The site on this bacterial cyclase posed a problem of mixed chemistry: aromatic and aliphatic side chains, spread over loops, strands and a helical stretch, lay beside arginines and histidines. A binder had to cover the greasy surface while accommodating its polar neighbours.

Target sequence: MRIETDILAPPDVLFDLALDLEVHAKSAAETGERIVETSAAGTLRIGDTVTFEARHFGLRWQMTARITEYERPRRFVDEQQRGPFRSFRHEHLFEPVNGGTRMTDIFTFQAPFGPISEPILARHLARFLTGRARYLRQQAPSRSNPPKPPL

Starting minibinder, 63 residues: MRTEKELREIYDEMYKEFKEILGDRVKKDSKSFERFLKEVKEENISDDFQKIFAAALKYLVKR

Structure prediction before any mutation:
Amino acid sequence: MRIETDILAPPDVLFDLALDLEVHAKSAAETGERIVETSAAGTLRIGDTVTFEARHFGLRWQMTARITEYERPRRFVDEQQRGPFRSFRHEHLFEPVNGGTRMTDIFTFQAPFGPISEPILARHLARFLTGRARYLRQQAPSRSNPPKPPL
Amino acid sequence: MRTEKELREIYDEMYKEFKEILGDRVKKDSKSFERFLKEVKEENISDDFQKIFAAALKYLVKR
């Protein structure tokens, strides 16, 4: 699954926002999700983990993702360490384009319930990724000072 | 543990979403909830998201 979002902000700003734990916490609160555990302070980097809790169909579930590839400011990858998928890998690309950044989300997964469940899971992931991209666009400054860079 | 009413609510929400995504492959008949409820109770899975989701697929999606 591939989602592209054009945002009027530099790639390094968006890369850092996508890995900022304060941004994650605020985004998660708006969507009814929360961070319940993380190895990082401030910003996620290579090898760091984050655990999200979300509700779906009135049931709670958790997923732990780890940053497995990291090429600031153009690319990072997170992969499920524990969660509802048999496997998942999320590649984040930040390509400079005229006037800003093309942010690309490439999500690959195997569902544990067989192929009939994949369209259902893909729709939920697309909804989540689209919402997150929209939140990052809102946080990225076009007329104001950018958020503080990570340490 | 979830009540039968809570399990029906979960089942009905899954039906609506599965129907929207899978269309005519999703059917709900008078006995589909009864089969779902029986499996959830017998296997004691009322709080297990993955097993509830799998059970709902089993009884809502046409083979």

All structures and effects described here came from computational prediction, not measurement. Each candidate was made by mutating the current lead, the best binder up to that point.

## Candidate 1

Relative to the starting design, Phe18→Val/Glu20→Tyr/Arg25→Leu/Phe53→Ile weakened the predicted interaction. The binder's Phe18 in helix 1 and Phe53 in helix 3 had both rested against target Phe57, while Glu20 paired with target Arg123 and loop residue Arg25 touched target Ile116. The candidate could not be placed reliably, so lost aromatic packing was only a plausible explanation.

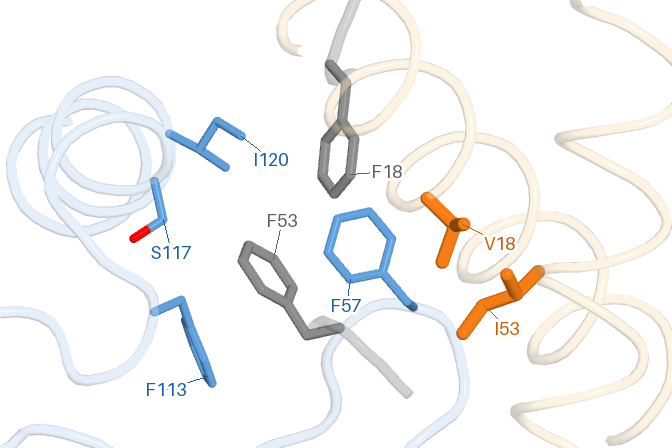
Phe53→Ile and Phe18→Val overlaid on the earlier pose near target Phe57, Phe113 and Ile120, with old side chains gray, new ones orange and target residues blue. Only one of the repeated predictions is pictured each time, with dashes for its possible hydrogen bonds; the text follows the consensus of the predictions, so the two can differ.

## Candidate 2

Phe18→Tyr/Ile52→Leu led to a loss of predicted affinity. Binder Phe18 had lain against target Phe57 and Ile120, and Ile52 in helix 3 against target Leu59. No dependable pose emerged, but burying a hydroxyl or changing a side chain's branching can be costly.

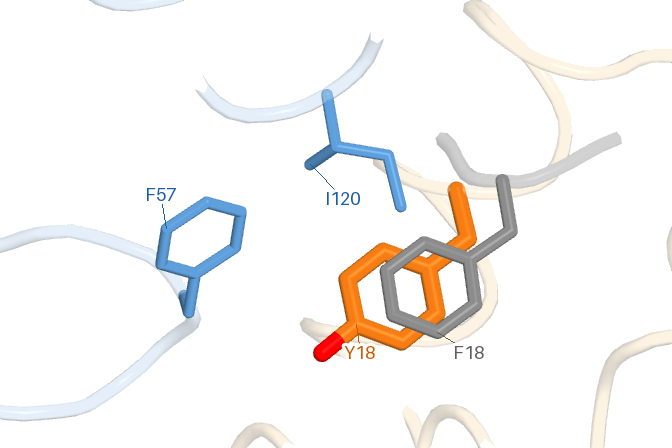
Phe18→Tyr beside target Phe57 and Ile120.

## Candidate 3

Introduced into helix 1, Glu13→Ala/Glu17→Lys reduced modelled binding. Both glutamates had touched target Phe57, and Glu17 had hydrogen-bonded to target His124. The new arrangement was uncertain, though a more positive helix may have suited the target's nearby arginines poorly.

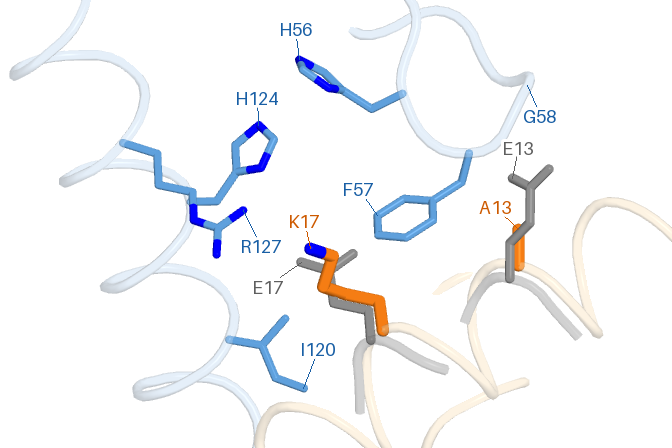
Glu17→Lys and Glu13→Ala near target Phe57, His124 and Arg127.

## Candidate 4

Compared with the current lead, Arg25→Lys/Val61→Ile left the predicted interaction about as strong. Both loop residues had contacted target Ile116; the new isoleucine still did, whereas the lysine only grazed it. The starting design remained the lead.

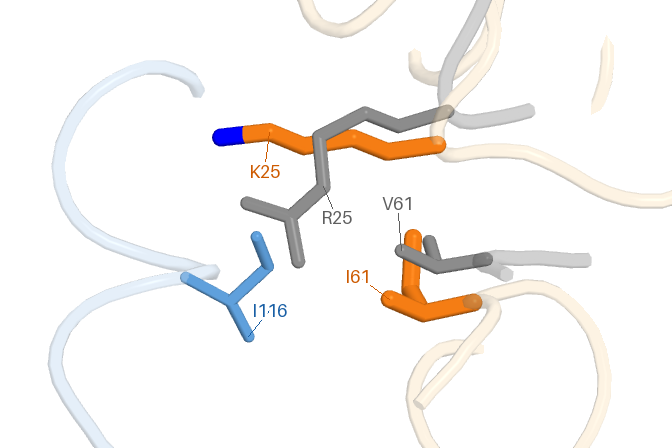
Arg25→Lys and Val61→Ile around target Ile116.

## Candidate 5

Phe49→Val/Gln50→Lys, in helix 3, brought a gain in predicted affinity and became the current lead. Binder Val49 kept target Leu59 and added target Trp61, while Lys50 preserved the contacts with target Pro84 and Phe113. Binder Phe53 also reached target Trp61, and Glu13 hydrogen-bonded to the backbone of target Gly58. The smaller valine may have let the helix settle closer, although neither mutation was tested alone.

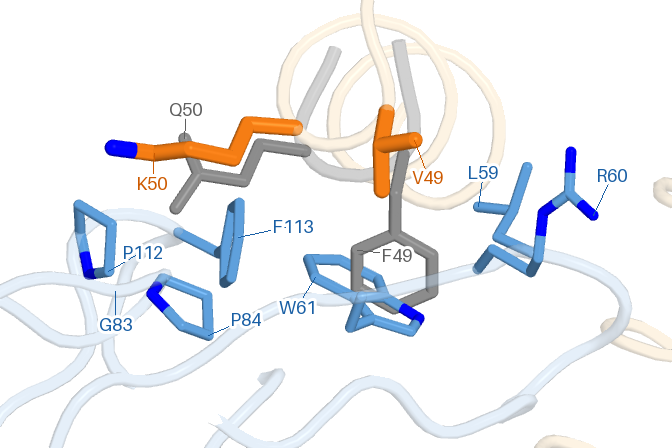
Gln50→Lys and Phe49→Val with target Leu59, Trp61, Pro84 and Phe113.

## Candidate 6

Added to the new lead, Glu17→Met/Ala54→Pro produced a loss in computed binding. Methionine lay against target Phe57 and His124 but gave up the salt bridge that Glu17 now made with target Arg127. Proline retained contact with target Phe113 yet may have strained helix 3, since binder Lys50 and Val61 lost target Phe113 and Ile116, respectively.

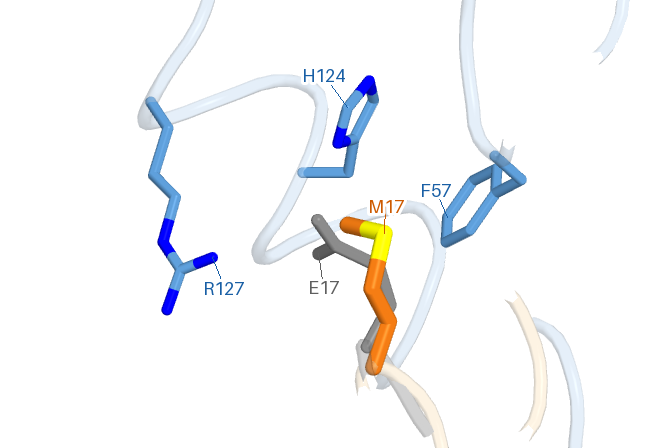
Glu17→Met near target Phe57, His124 and Arg127.

## Candidate 7

Against the current lead, Arg25→Lys/Phe53→Leu made the predicted interaction weaker. Binder Leu53 still met target Trp61 and Phe113 but no longer target Phe57, and Glu20 lost its salt bridge to target Arg127. Binder position 25 hardly reached the target before or after, making the missing ring the likelier cause.

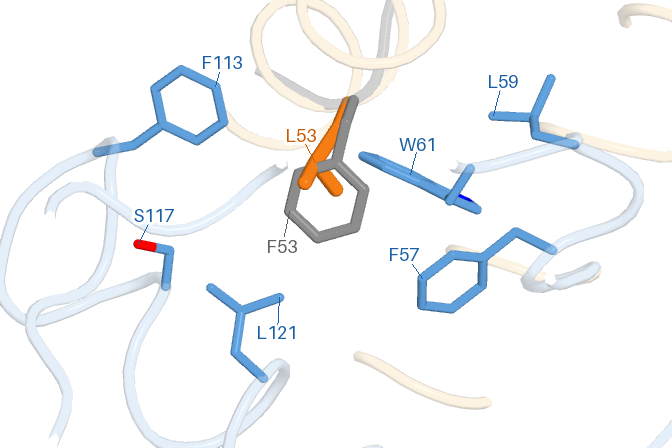
Phe53→Leu among target Phe57, Trp61 and Phe113.

## Candidate 8

Ile10→Leu/Met14→Leu/Glu20→Lys/Leu22→Ile, all in helix 1, caused a large loss of predicted affinity. The original hydrophobic residues had covered target Phe57, Leu59, Ile116 and Ile120, and Glu20 had paired with target Arg127. Charge repulsion and altered shape could both have contributed, but there was no trustworthy pose to inspect.

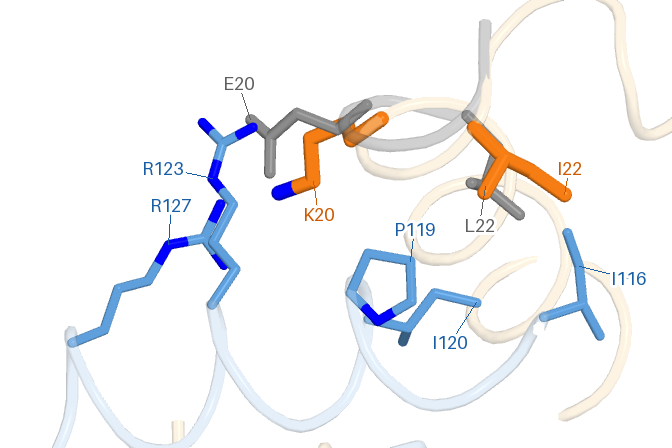
Leu22→Ile and Glu20→Lys overlaid on the earlier pose near target Ile116, Ile120, Arg123 and Arg127.

## Candidate 9

Placed in the current lead, Arg2→Phe/Leu57→Phe sharply reduced modelled binding. The ring at loop position 2 settled on target Leu59, which arginine had only brushed. The ring at binder position 57, in helix 3, kept target Ile116 and added Ser117. However, binder Glu20 and Val61 lost target Arg127 and Ile116, respectively, suggesting that the bulk disturbed the fit elsewhere.

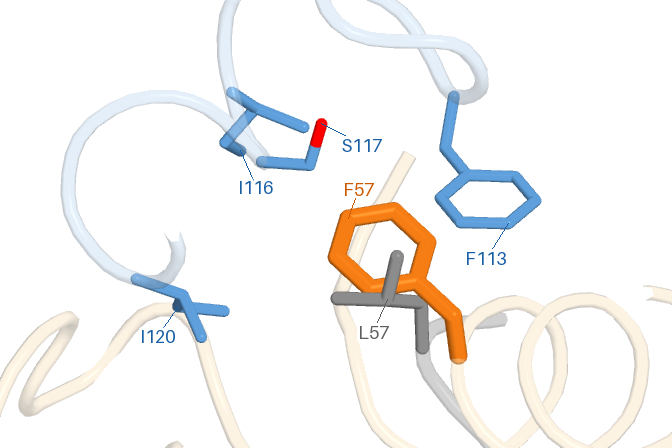
Binder Leu57→Phe beside target Phe113, Ile116 and Ser117.

## Candidate 10

Relative to the current lead, Glu20→Asp/Val49→Leu/Ile52→Tyr/Phe53→Leu weakened the computed interaction. Asp20 paired with target Arg123 instead of Arg127, Tyr52 stayed on target Leu59, and Leu49 added target His56 and a backbone hydrogen bond with target Arg60. Yet binder Leu53 only skimmed the surface, and Phe18 left target Phe57. The new strand contacts apparently could not repay the lost aromatic packing.

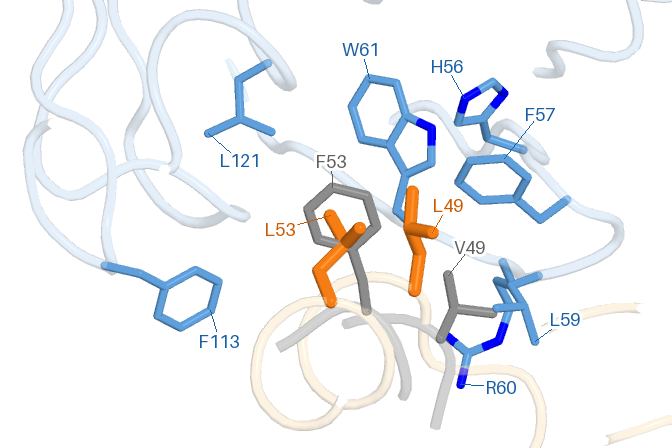
Val49→Leu and Phe53→Leu near target Phe57, Leu59, Trp61 and Phe113, with the old binder overlaid on the new pose.

## Candidate 11

Ile45→Tyr/Leu60→Ile gave a gain in predicted affinity and was carried forward. Neither binder position, 45 in a loop or 60 in helix 3, touched the target consistently before or after. The contacts did not explain the gain; an effect on the binder's own fold was one possibility.

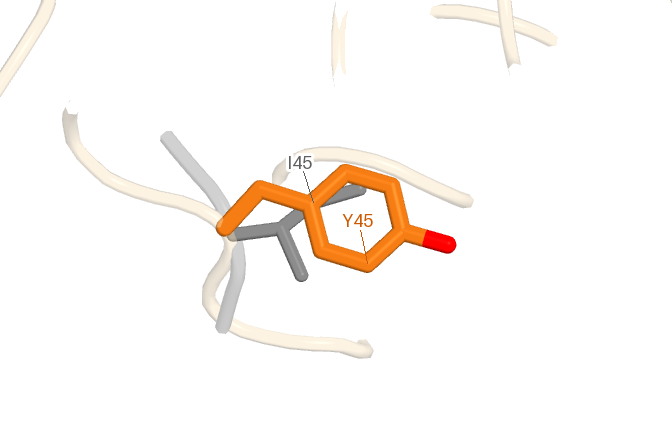
Ile45→Tyr, with no target residue near enough to draw.

## Candidate 12

Introduced into helix 3, Ala55→Val/Ala56→Gly produced essentially no net change in predicted binding and was not kept. Neither position had lasting target contact. Binder Glu17 gained a hydrogen bond to the target backbone while Glu13 lost one, shifts that may have cancelled.

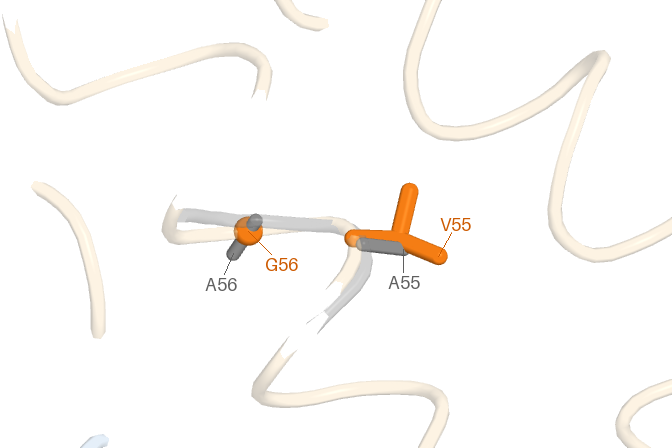
Ala55→Val and Ala56→Gly, with no target residue close enough to show.

## Candidate 13

Compared with the current lead, Ile10→Tyr/Leu57→Ile made the modelled interaction weaker. Tyr10 maintained the contact with target Leu59. Binder Leu57 had touched target Phe113 and Ser117, but isoleucine reached only the serine, perhaps because it branches closer to the backbone.

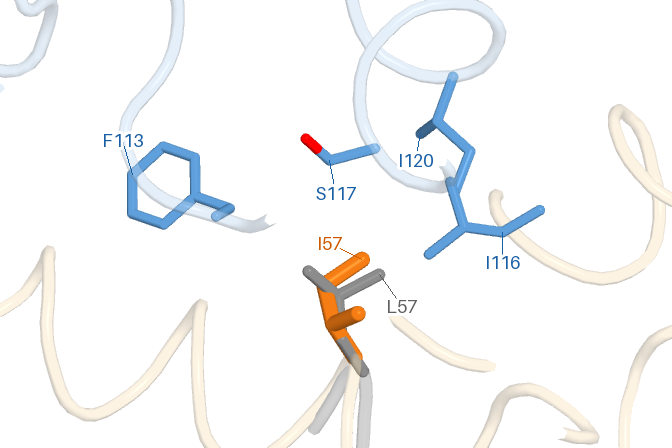
Binder Leu57→Ile near target Phe113 and Ser117.

## Candidate 14

Leu22→Val/Phe36→Trp/Ser46→Gln/Ala56→Gly raised predicted affinity and became the current lead. Val22 in helix 1 kept target Ile120 but released Ile116; the other positions, in helix 2, a loop and helix 3, made no persistent target contact. Binder Ile21 gained target Phe57 and His124, and Glu17 bonded to the target Phe57 backbone, while binder Glu13 and Val61 lost contacts. Helix 1 may have reseated, though no single mutation could be credited.

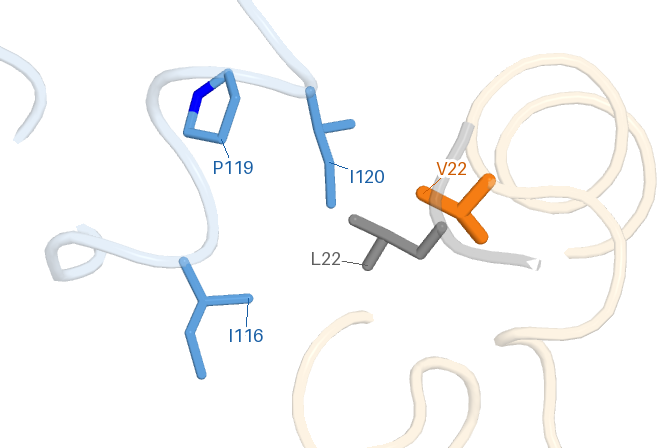
Leu22→Val beside target Ile116, Pro119 and Ile120.

## Candidate 15

Added to this lead, Glu17→His/Ala54→Leu produced a large loss in computed binding. His17 preserved the packing and backbone hydrogen bond with target Phe57, and Leu54 engaged target Phe113 more fully than alanine had. These contacts left the drop unexplained, though lost negative charge or crowding might have mattered.

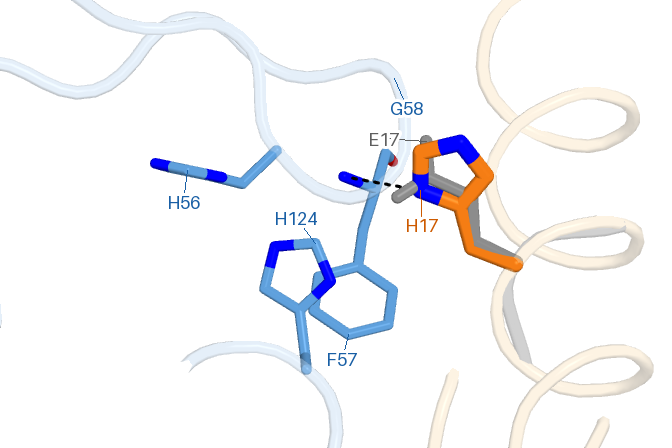
Glu17→His near target His56, Phe57 and His124.

## Candidate 16

Against the current lead, Glu13→Ser/Leu57→Arg made the predicted interaction far weaker. Glu13 had formed a salt bridge with target Arg55, and binder Leu57 had rested on target Phe113 and Ser117. The binding mode became uncertain, plausibly because an ion pair was removed and a charge placed against a largely nonpolar patch.

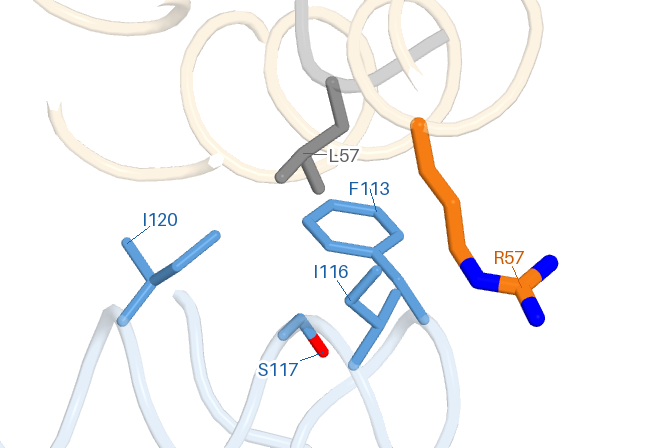
Binder Leu57→Arg with target Phe113, Ile116, Ser117 and Ile120.

## Candidate 17

Glu17→Gln/Ile21→Phe lowered predicted affinity. In helix 1, Gln17 retained both interactions with target Phe57, and Phe21 kept isoleucine's partners while adding target Arg127. However, binder Glu13 lost its salt bridge to target Arg55 and Val61 left target Ile120, so the local gain may have come at a wider cost.

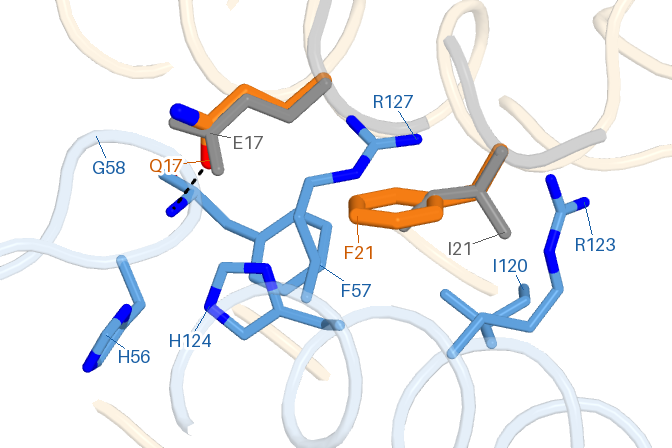
Ile21→Phe and Glu17→Gln among target Phe57, Ile120, Arg123, His124 and Arg127.

## What the predictions favored

Candidate 14 was the best design overall, with far stronger predicted binding than the start. It combined the mutations of candidates 5, 11 and 14, and its interface was modelled with confidence.

Final sequence: MRTEKELREIYDEMYKEFKEIVGDRVKKDSKSFERWLKEVKEENYQDDVKKIFAAGLKYIVKR

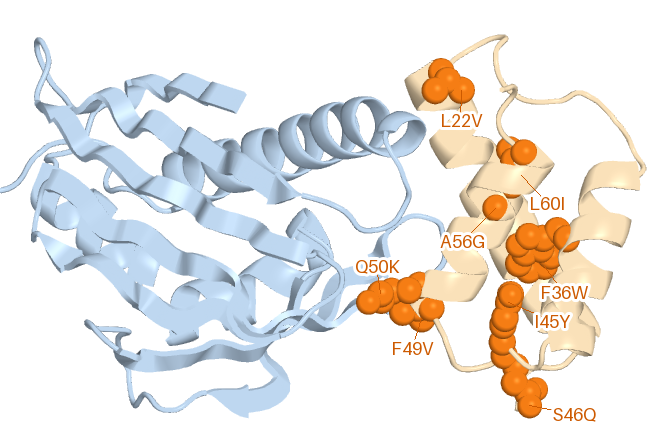
The final complex, with the target pale blue, the binder pale orange and side chains that differ from the start as orange spheres.

The predictions favored a closely fitted hydrophobic face built from helices 1 and 3. Phenylalanines at binder positions 18 and 53 met target Phe57, and the latter also reached target Trp61, Phe113 and Leu121. Around them, binder Ile10, Val49 and Ile52 covered target Leu59; Met14 and Ile21 lay on target Phe57; Val22 and Val61 met target Ile120; and Leu57 and Lys50 rested on target Phe113.

At the polar edge, the predictions favored glutamates at binder positions 13, 17 and 20, each of which paired with a target arginine at some stage. Because mutations always came in groups, these preferences remained inferences. The predictions disfavored candidates that removed or reversed those charges, replaced either central phenylalanine, or exchanged binder Leu57 for an aromatic, β-branched or charged residue. Extra local contacts often failed to help, whereas changes away from the interface sometimes did.